# Designing a minibinder against a bacterial RiboL-PSP-HEPN domain-containing protein

Target sequence: MDVTYIKHRLDLYVGSIQYGVGNCKNAYAYLKQKNDELNEAWRNGTTHSLNELGHLDKVFKDYLILKIAGLFDKRGDTLSLFSLQKFLQNNLPDSEGLFAPGFVEIQNKYQDTIKKVVKVRHKAVAHTSDDFPDNILYTQDLLAMPIMEFLKDVENLAAQVGTITFPVR

Starting binder sequence: TVLEILRSLERRARSPAVKRVLRKLIRRVEETDANGPEATDELRSAVARAIYYFSQYIEREERAAQ

Modelled complex:
């Protein structure tokens, strides 16, 4: 077992997840702020404001959908929660207990949110003219979902895995 | 108003599919106004997106017709 390689890979998993979650938290906070502006523009009927806010709504919701769905990507060449679990099972089986119960708890607690986000990921990224014009309306009411709570729980889980210590030789 | 914007886009659109989606949104907004409850975040988002993306699409249709 190459401890230096395993530590490097673990740090990469934890760091990538933490970085992605941090960006998602910022994007969600911005989306929430812009939702307030959208409500005001709706009341006033100003075309310019609604136009710009419609673009931002799609861009930020698509970003959140892609990043959150990516945490549950099962492909082996991705830095996801599933690939982190497999990495721990294969390389740090004695320490997998720091991750697995919390990961199961997150999947159970946020099942509806995860299912909705994963289901629409392909529509947010891969669609061109096939579903046009209906694809413009593939919105998710992310502000009604417990997105910030979910992101904080994922962040805490990643931090727990980051406490794994390696023997110094 | 939002309805005035949507109705203008619907009249201008040449695509039957774009017209259909705009009519659906117009109906949903009319139902919200008639029934008194505020529009949902989802409806406001859908309408704002339609205004952004369909305006650009319709402008392309109009230019192509020149």
């Amino acid at each position: 077992m190459d401890v230096t390689y395993i530590k490097h890979r673990l740090d990469l998993y934890v760091g990538s997840i933490q970085y992605g979650v941090g960006n998602c938290k910022n994007a969600y906070a911005y989306l929430k702020q812009k939702n307030d502006e959208l409500n005001e523009a709706w009341r006033n009927g100003t075309t310019h404001s609604l136009n710009e806010l419609g673009h931002l709504d799609k861009v930020f919701k698509d970003y959140l959908i892609l990043k959150i769905a990516g945490l549950f990507d099962k492909r082996g060449d991705t830095l996801s929660l599933f690939s982190l679990q497999k990495f721990l099972q294969n390389n740090l089986p004695d320490s997998e207990g720091l991750f697995a119960p919390g990961f199961v708890e997150i999947q159970n607690k946020y099942q509806d949110t995860i299912k909705k986000v994963v289901k629409v990921r392909h529509k947010a990224v891969a669609h061109t003219s096939d579903d046009f014009p209906d694809n413009i309306l593939y919105t998710q009411d992310l502000l009604a979902m417990p997105i910030m709570e979910f992101l904080k729980d994922v962040e805490n889980l990643a931090a727990q895995v980051g406490t794994i210590t390696f023997p110094v030789r | 108003t939002v309805l005035e914007i949507l109705r203008s886009l619907e009249r201008r659109a040449r695509s039957p599919a774009v017209k259909r989606v705009l009519r659906k949104l117009i109906r949903r907004v009319e139902e919200t106004d008639a029934n008194g409850p505020e529009a949902t975040d989802e409806l406001r988002s859908a309408v704002a997106r339609a205004i952004y993306y369909f305006s650009q699409y319709i402008e392309r249709e109009e230019r192509a017709a020149q």

The site on this RiboL-PSP-HEPN domain-containing protein combines a largely helical face, from N35 to K61, with the stretch from F132 to D141. The 66-residue binder lays its third helix across both, flanked by helices 1 and 2.

All structures and effects on binding here are computed predictions, not measurements. Each trial alters the incumbent, the best design so far. Substitutions are always in the binder, and their contact partners are in the target.

## Trial 1

Problem: Is predicted binding impaired by V2P, S45Q and R49Q?

Solution: Not at all; it is enhanced, and this design becomes the incumbent. In helix 3, Q49 hydrogen-bonds to target D57, replacing an arginine that salt-bridged it but sat near the positive K58 and K61. Neutrality may suit these mixed charges. Where S45 bonded to target D57 and K61, the longer Q45 bonds to N35, K61 and D141. In helix 1, P2 keeps valine's contact with target W42. The credit cannot be divided among the three.

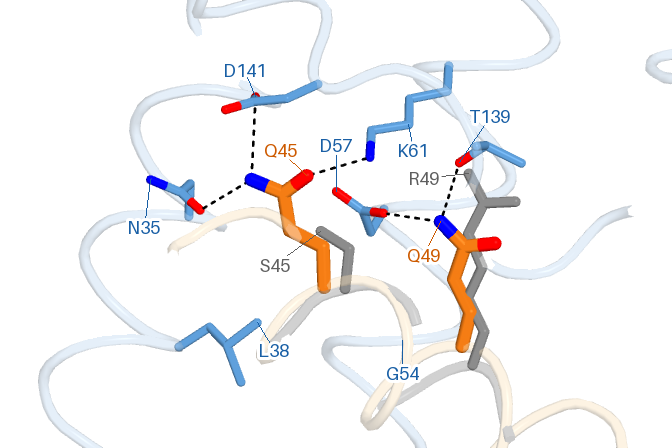
R49Q and S45Q near target N35, D57, K61 and D141, with old side chains gray, new ones orange and target residues blue. Only one of the repeated predictions is pictured each time, with dashes for its possible hydrogen bonds; only those that persist from model to model count as bonds in the text.

## Trial 2

Problem: Relative to the incumbent, would Q49E, A50V and Y53W be expected to raise or lower binding?

Solution: Lower it sharply, most likely. E49 salt-bridges target K61 but trades a hydrogen bond with D57 for probable repulsion. V50 loosens alanine's contact with target L137. W53 nestles against target K58, F132 and I136, where tyrosine only grazed H127, yet the set is discarded.

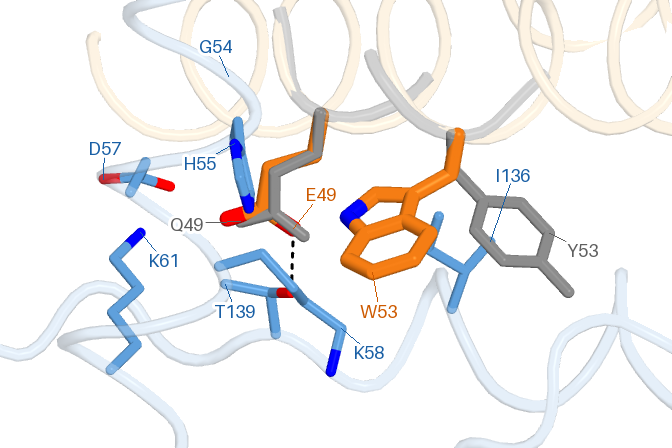
Q49E and Y53W near target D57, K58, K61 and I136.

## Trial 3

Problem: In what direction, if any, would E42L, A48M and Y53W move predicted binding?

Solution: Steeply downward, with no reliable placement of the binder. Binder E42 lay against target D141, and A48 against L38. Leucine may suit an acidic neighbor poorly, and methionine or tryptophan may crowd the interface, but these are guesses.

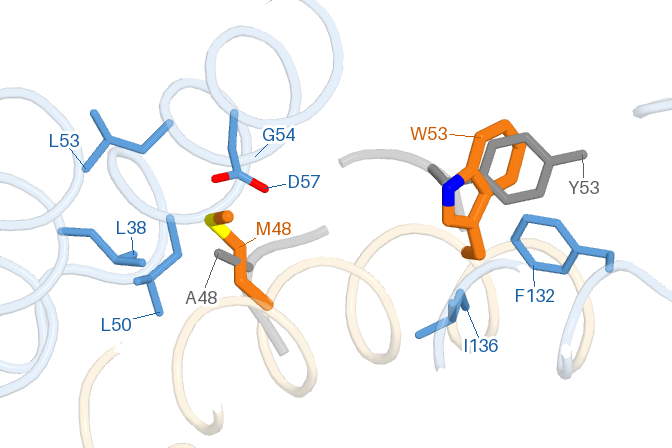
A48M and Y53W near target L38, L50, F132 and I136.

## Trial 4

Problem: Is modelled binding impaired by I5S, A17L and S55N?

Solution: Yes, impaired. Binder I5 rested on target T47, and A17 in helix 2 on P133; both replacements only brush those partners. N55 adds a hydrogen bond to target N51, which apparently cannot offset the looser packing.

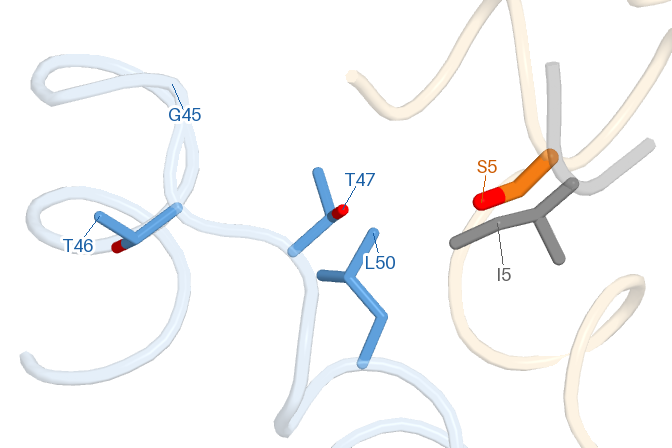
I5S near target T47 and L50.

## Trial 5

Problem: Would A39K, E42K and I51M be expected to raise or lower binding?

Solution: Lower it greatly, most likely. The binder shifts position, and K39, in the loop before helix 3, loses alanine's contact with target W42. M51 keeps isoleucine's packing on target L50 and reaches T47. K42 turns a contact with target D141 into a salt bridge, but one favorable charge pair does not rescue the design.

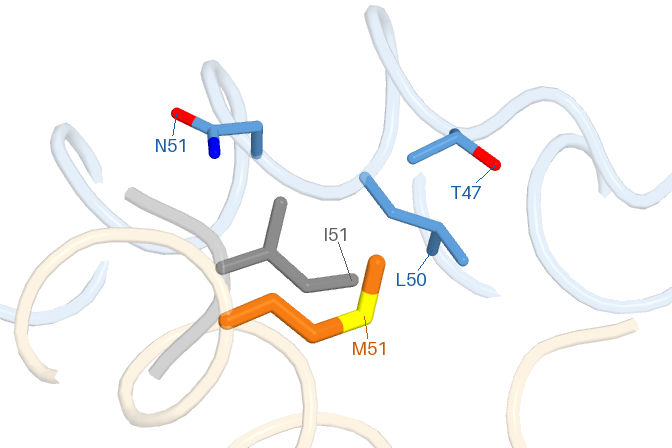
I51M beside target T47, L50 and N51.

## Trial 6

Problem: Which way, if at all, would T1S, R44A and Q49E move predicted binding?

Solution: Far downward. Binder R44 lay along target L38, N39 and W42 and hydrogen-bonded to N39; alanine retains only W42. E49 again sets its negative charge beside target D57, despite bonding to K61 and T139. Either change could be costly, while S1 gives up only glancing contacts.

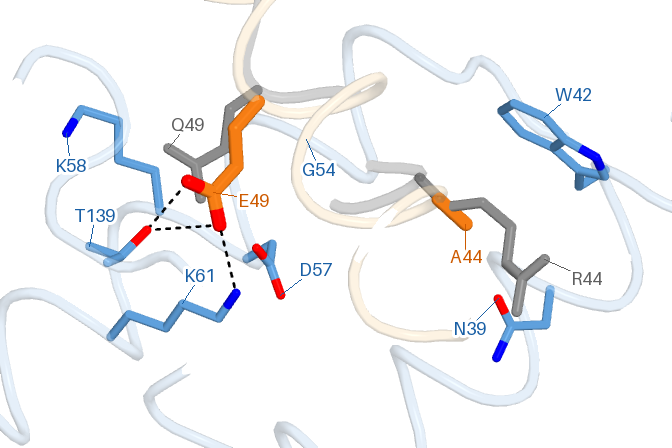
Q49E and R44A near target N39, W42, D57 and K61.

## Trial 7

Problem: Is predicted binding impaired by V21W, R28Y and A46R?

Solution: No, it is roughly preserved, and the incumbent stays. W21 extends valine's footprint on target P133 and D134 to F132 and L137, and R46 reaches T139. Position 28 has no lasting contact either way. Binder V29 and A39 slip off target W42, perhaps cancelling the gains.

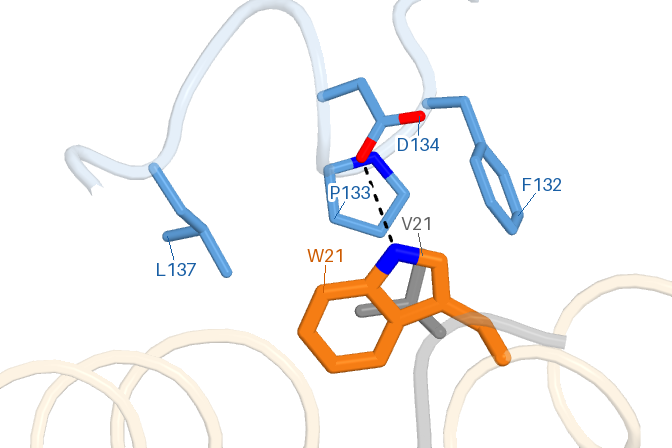
V21W beside target F132, P133, D134 and L137.

## Trial 8

Problem: Should P2L, R20H and R44S be expected to raise or lower binding?

Solution: Lower it severely, most likely, as no dependable complex emerges. Binder P2 touched target W42, and R20 salt-bridged D134, a pairing that mostly neutral histidine would weaken. Serine is probably too short to replace R44 along target L38, N39 and W42.

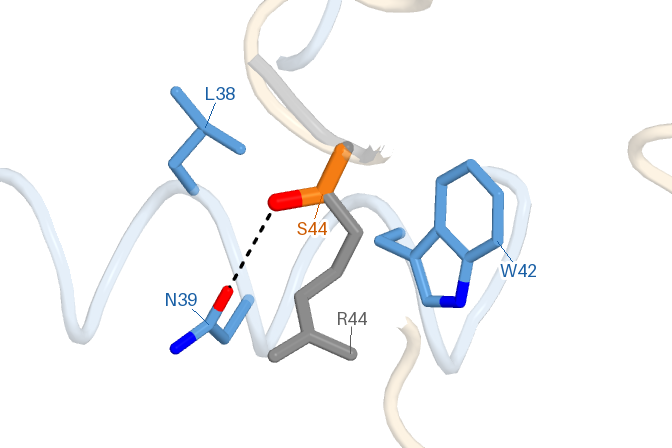
R44S near target L38, N39 and W42.

## Trial 9

Problem: In what direction, if any, would E42N, I51L and Y52G move modelled binding?

Solution: Sharply downward, leaving the binder's position uncertain. Glycine removes the ring that covered target N51, G54 and H55, and tends to destabilize helices. The other substitutions reshape side chains that met target D141 and L50, so the blame may be shared.

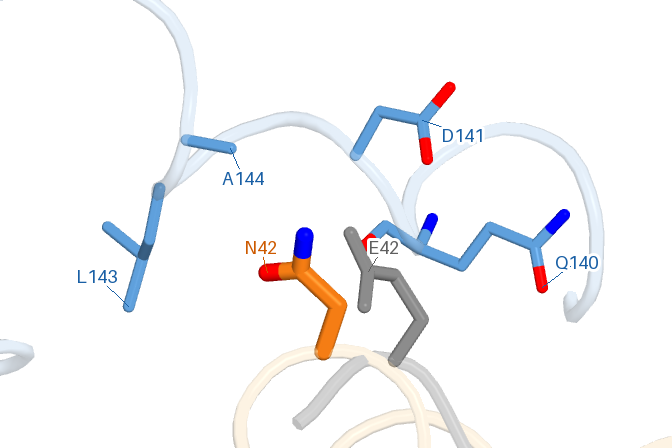
E42N near target Q140 and D141.

## Trial 10

Problem: Is predicted binding impaired by T1Q, R44Y and Y52H?

Solution: Yes, badly, and no trustworthy arrangement remains to inspect. Binder T1 was peripheral, while Y52 covered target N51 and H55. A third design lacking R44 fares poorly, suggesting that a rigid ring cannot replace its flexible stem and charged tip at target N39.

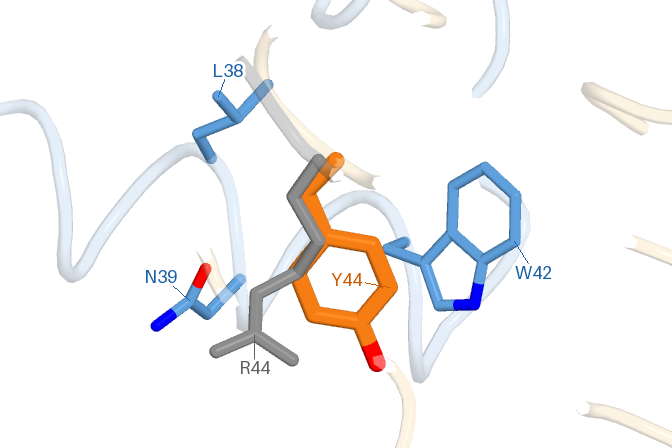
R44Y near target L38, N39 and W42.

## Trial 11

Problem: Would T1S, Q49K and Y52H be expected to raise or lower binding?

Solution: Lower it considerably, most likely. K49 salt-bridges target D57 but brings positive charge near K61, and binder Q45 loses its bond to D141. H52 adds hydrogen bonds to target N51 and H55, and S1 remains marginal. The charge at 49 is the likelier culprit.

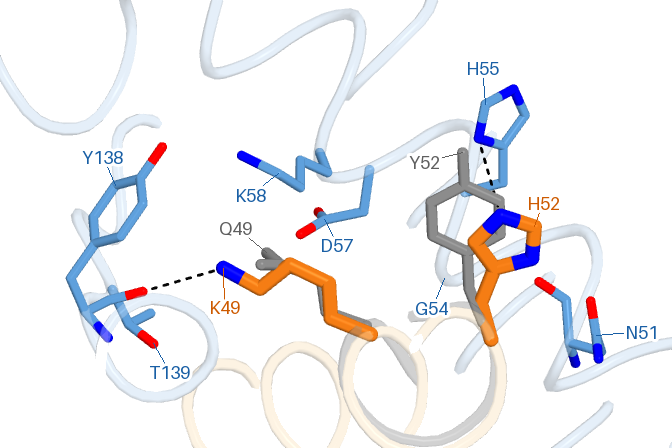
Q49K and Y52H near target N51, H55, D57 and K58.

## Trial 12

Problem: Which way, if at all, would E42Q, A46Q and Y52H move predicted binding?

Solution: Upward, and all three pass into the new incumbent. Q42 removes a negative charge beside target D141 and hydrogen-bonds to the backbone of T139. Q46 packs against target L137 and bonds to its backbone, where alanine hardly reached. H52 keeps a ring against target N51 and H55 while bonding to N51. Binder V21 and L25 also settle onto L137. Since Y52H appeared in two poor designs as well, its companions evidently matter.

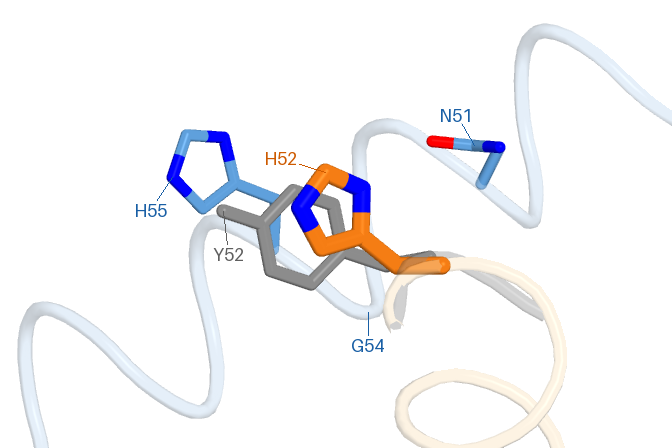
Y52H beside target N51, G54 and H55.

## Trial 13

Problem: Is modelled binding impaired by I5A, A17R and Y57F?

Solution: No, it is about preserved, so the incumbent stands. A5 still meets target T47. R17 keeps alanine's contact with target P133 and adds salt bridges to D131 and D134, while F57 loses tyrosine's hold on F132. Gains and losses may balance.

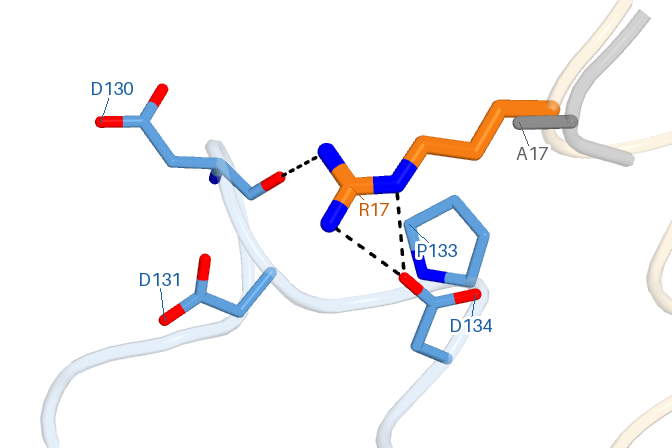
A17R near target D130, D131, P133 and D134.

## Trial 14

Problem: Would P2V, D33E and A39P be expected to raise or lower binding?

Solution: Neither; it would likely stay much the same, and the incumbent is kept. V2 and P39 touch target W42 just as their predecessors did. E33, in helix 2, drops the salt bridge to target R43, which therefore seems dispensable.

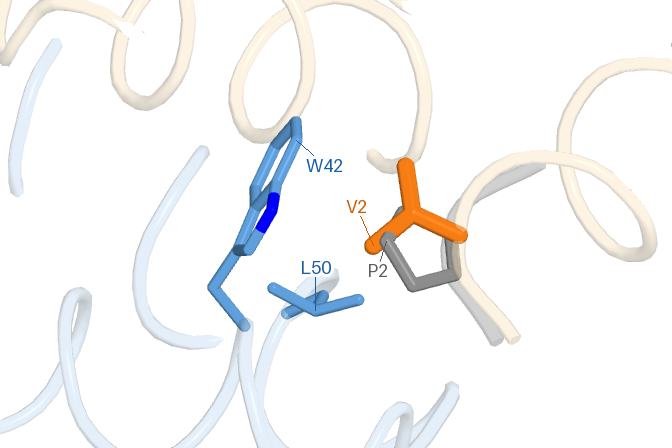
P2V near target W42 and L50.

## Trial 15

Problem: In what direction, if any, would A39P, I51L and H52Y move predicted binding?

Solution: Downward. Y52 hydrogen-bonds to target H55 instead of N51. L51 keeps target L50 but no longer packs against N51, and binder R44 leaves L38. P39 still meets target W42 and was tolerated in trial 14, so suspicion falls on positions 51 and 52.

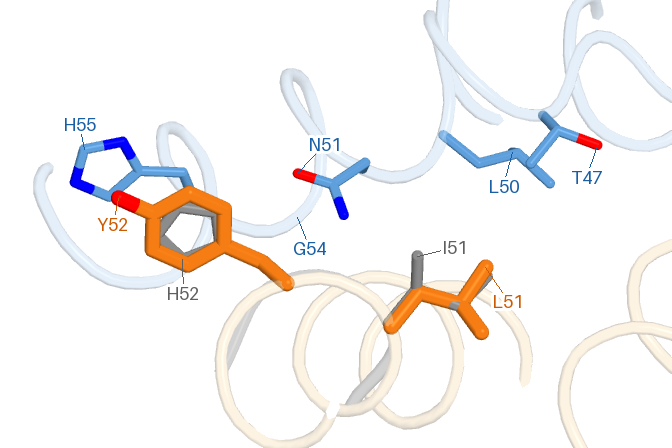
H52Y and I51L near target L50, N51 and H55.

## Trial 16

Problem: Is predicted binding impaired by A17R, D41L and H52Y?

Solution: Yes, impaired. L41 touches target N35 and removes a like charge near D141, but forfeits aspartate's hydrogen bond to N39. Y52 again exchanges the bond to target N51 for one to H55. These losses may outweigh the salt bridge from R17 to target D134.

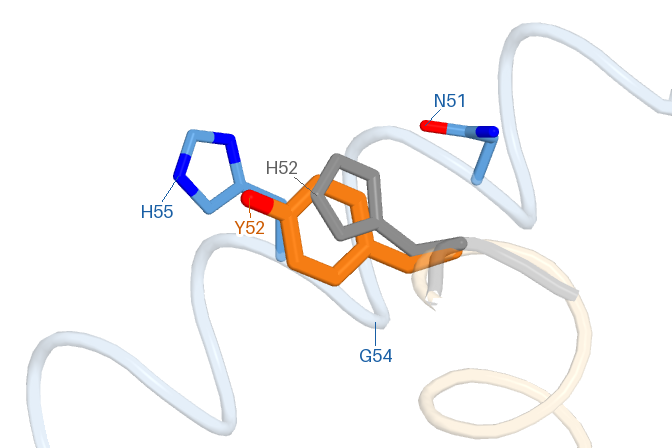
H52Y beside target N51, G54 and H55.

## Trial 17

Problem: Should P2V, I5A and A17R be expected to raise or lower binding?

Solution: Neither; it would likely change little, and the incumbent remains. V2 and A5 maintain the contacts with target W42 and T47. R17 again salt-bridges target D134 without a net gain, perhaps because exposed charge pairs add little in water.

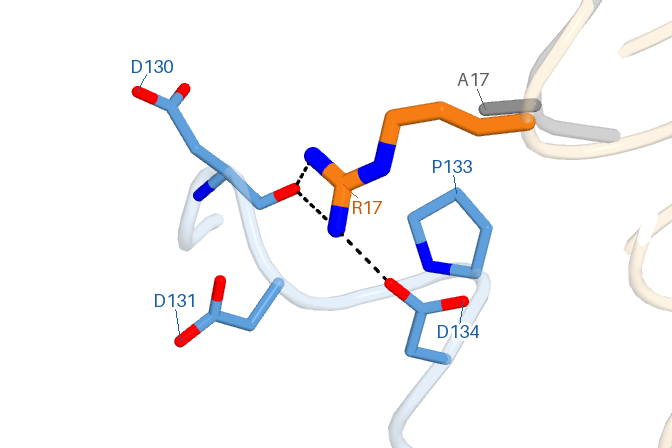
A17R near target D130, P133 and D134.

## Trial 18

Problem: Which way, if at all, would I5A, D33E and Q49K move modelled binding?

Solution: Far downward, with no credible docking of the binder. I5A and D33E were each tolerated in other combinations, which points to Q49K. Binder Q49 hydrogen-bonded to target D57 and T139 and lay against K58, where lysine would plausibly be repelled.

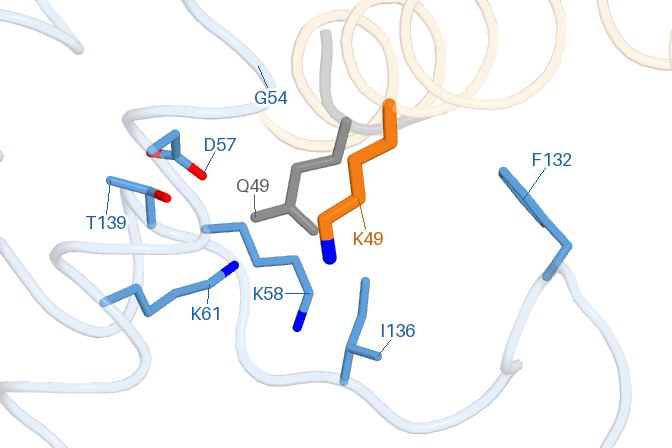
Q49K near target D57, K58, K61 and T139.

## Trial 19

Problem: Is predicted binding impaired by A39I, D41L and F54N?

Solution: Yes, severely. Binder F54 filled a hydrophobic patch formed by target F132, P133 and I136, which the small, polar N54 abandons. L41 again loses the bond to target N39, while I39 keeps alanine's contact with W42. The lost ring is a plausible main cause, though it is not tested alone.

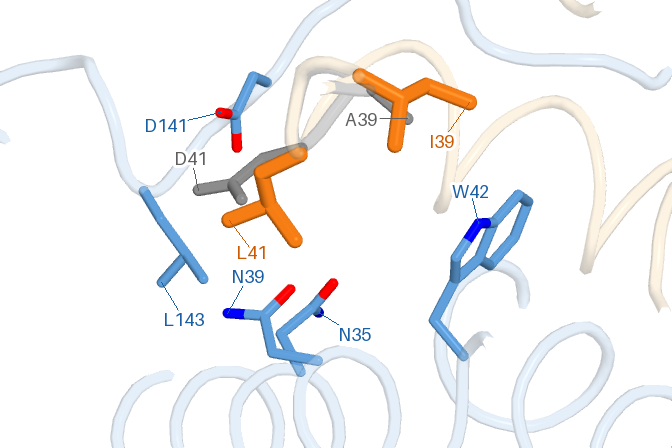
D41L and A39I near target N35, N39, W42 and D141.

## What the predictions favor

The best design comes from trial 12. It carries V2P, E42Q, S45Q, A46Q, R49Q and Y52H, and is predicted to bind far better than the start, with a confidently modelled interface.

Final binder sequence: TPLEILRSLERRARSPAVKRVLRKLIRRVEETDANGPEATDQLRQQVAQAIHYFSQYIEREERAAQ

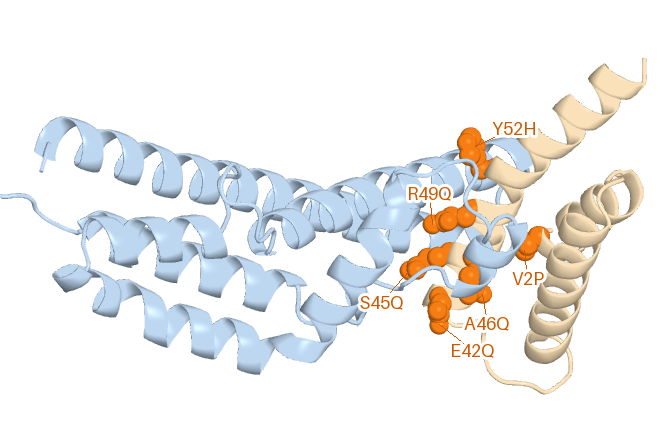
The final complex, with the target pale blue, the binder pale orange and side chains that differ from the start as orange spheres.

Because substitutions come in groups, each preference is an inference. The predictions favor neutral hydrogen-bonding side chains along binder helix 3: glutamines at 45 and 49 for the mixed charges around target D57 and K61, glutamines at 42 and 46 for the backbone of target T139 and L137, and histidine at 52 for target N51.

They also favor keeping binder R44 along target L38, N39 and W42, D41 bonded to N39, a small A48 against L38, I51 against L50, and the F54 ring on F132, P133 and I136. Binder positions 2, 5, 17, 21 and 33 appear more forgiving, though not every replacement fares equally well.

The predictions argue against either charge at binder position 49, replacing R44, tryptophan at 53, and removing the rings at 52 or 54. Extra salt bridges are not enough to improve predicted binding; this target appears to prefer well-placed neutral polar groups between intact hydrophobic contacts.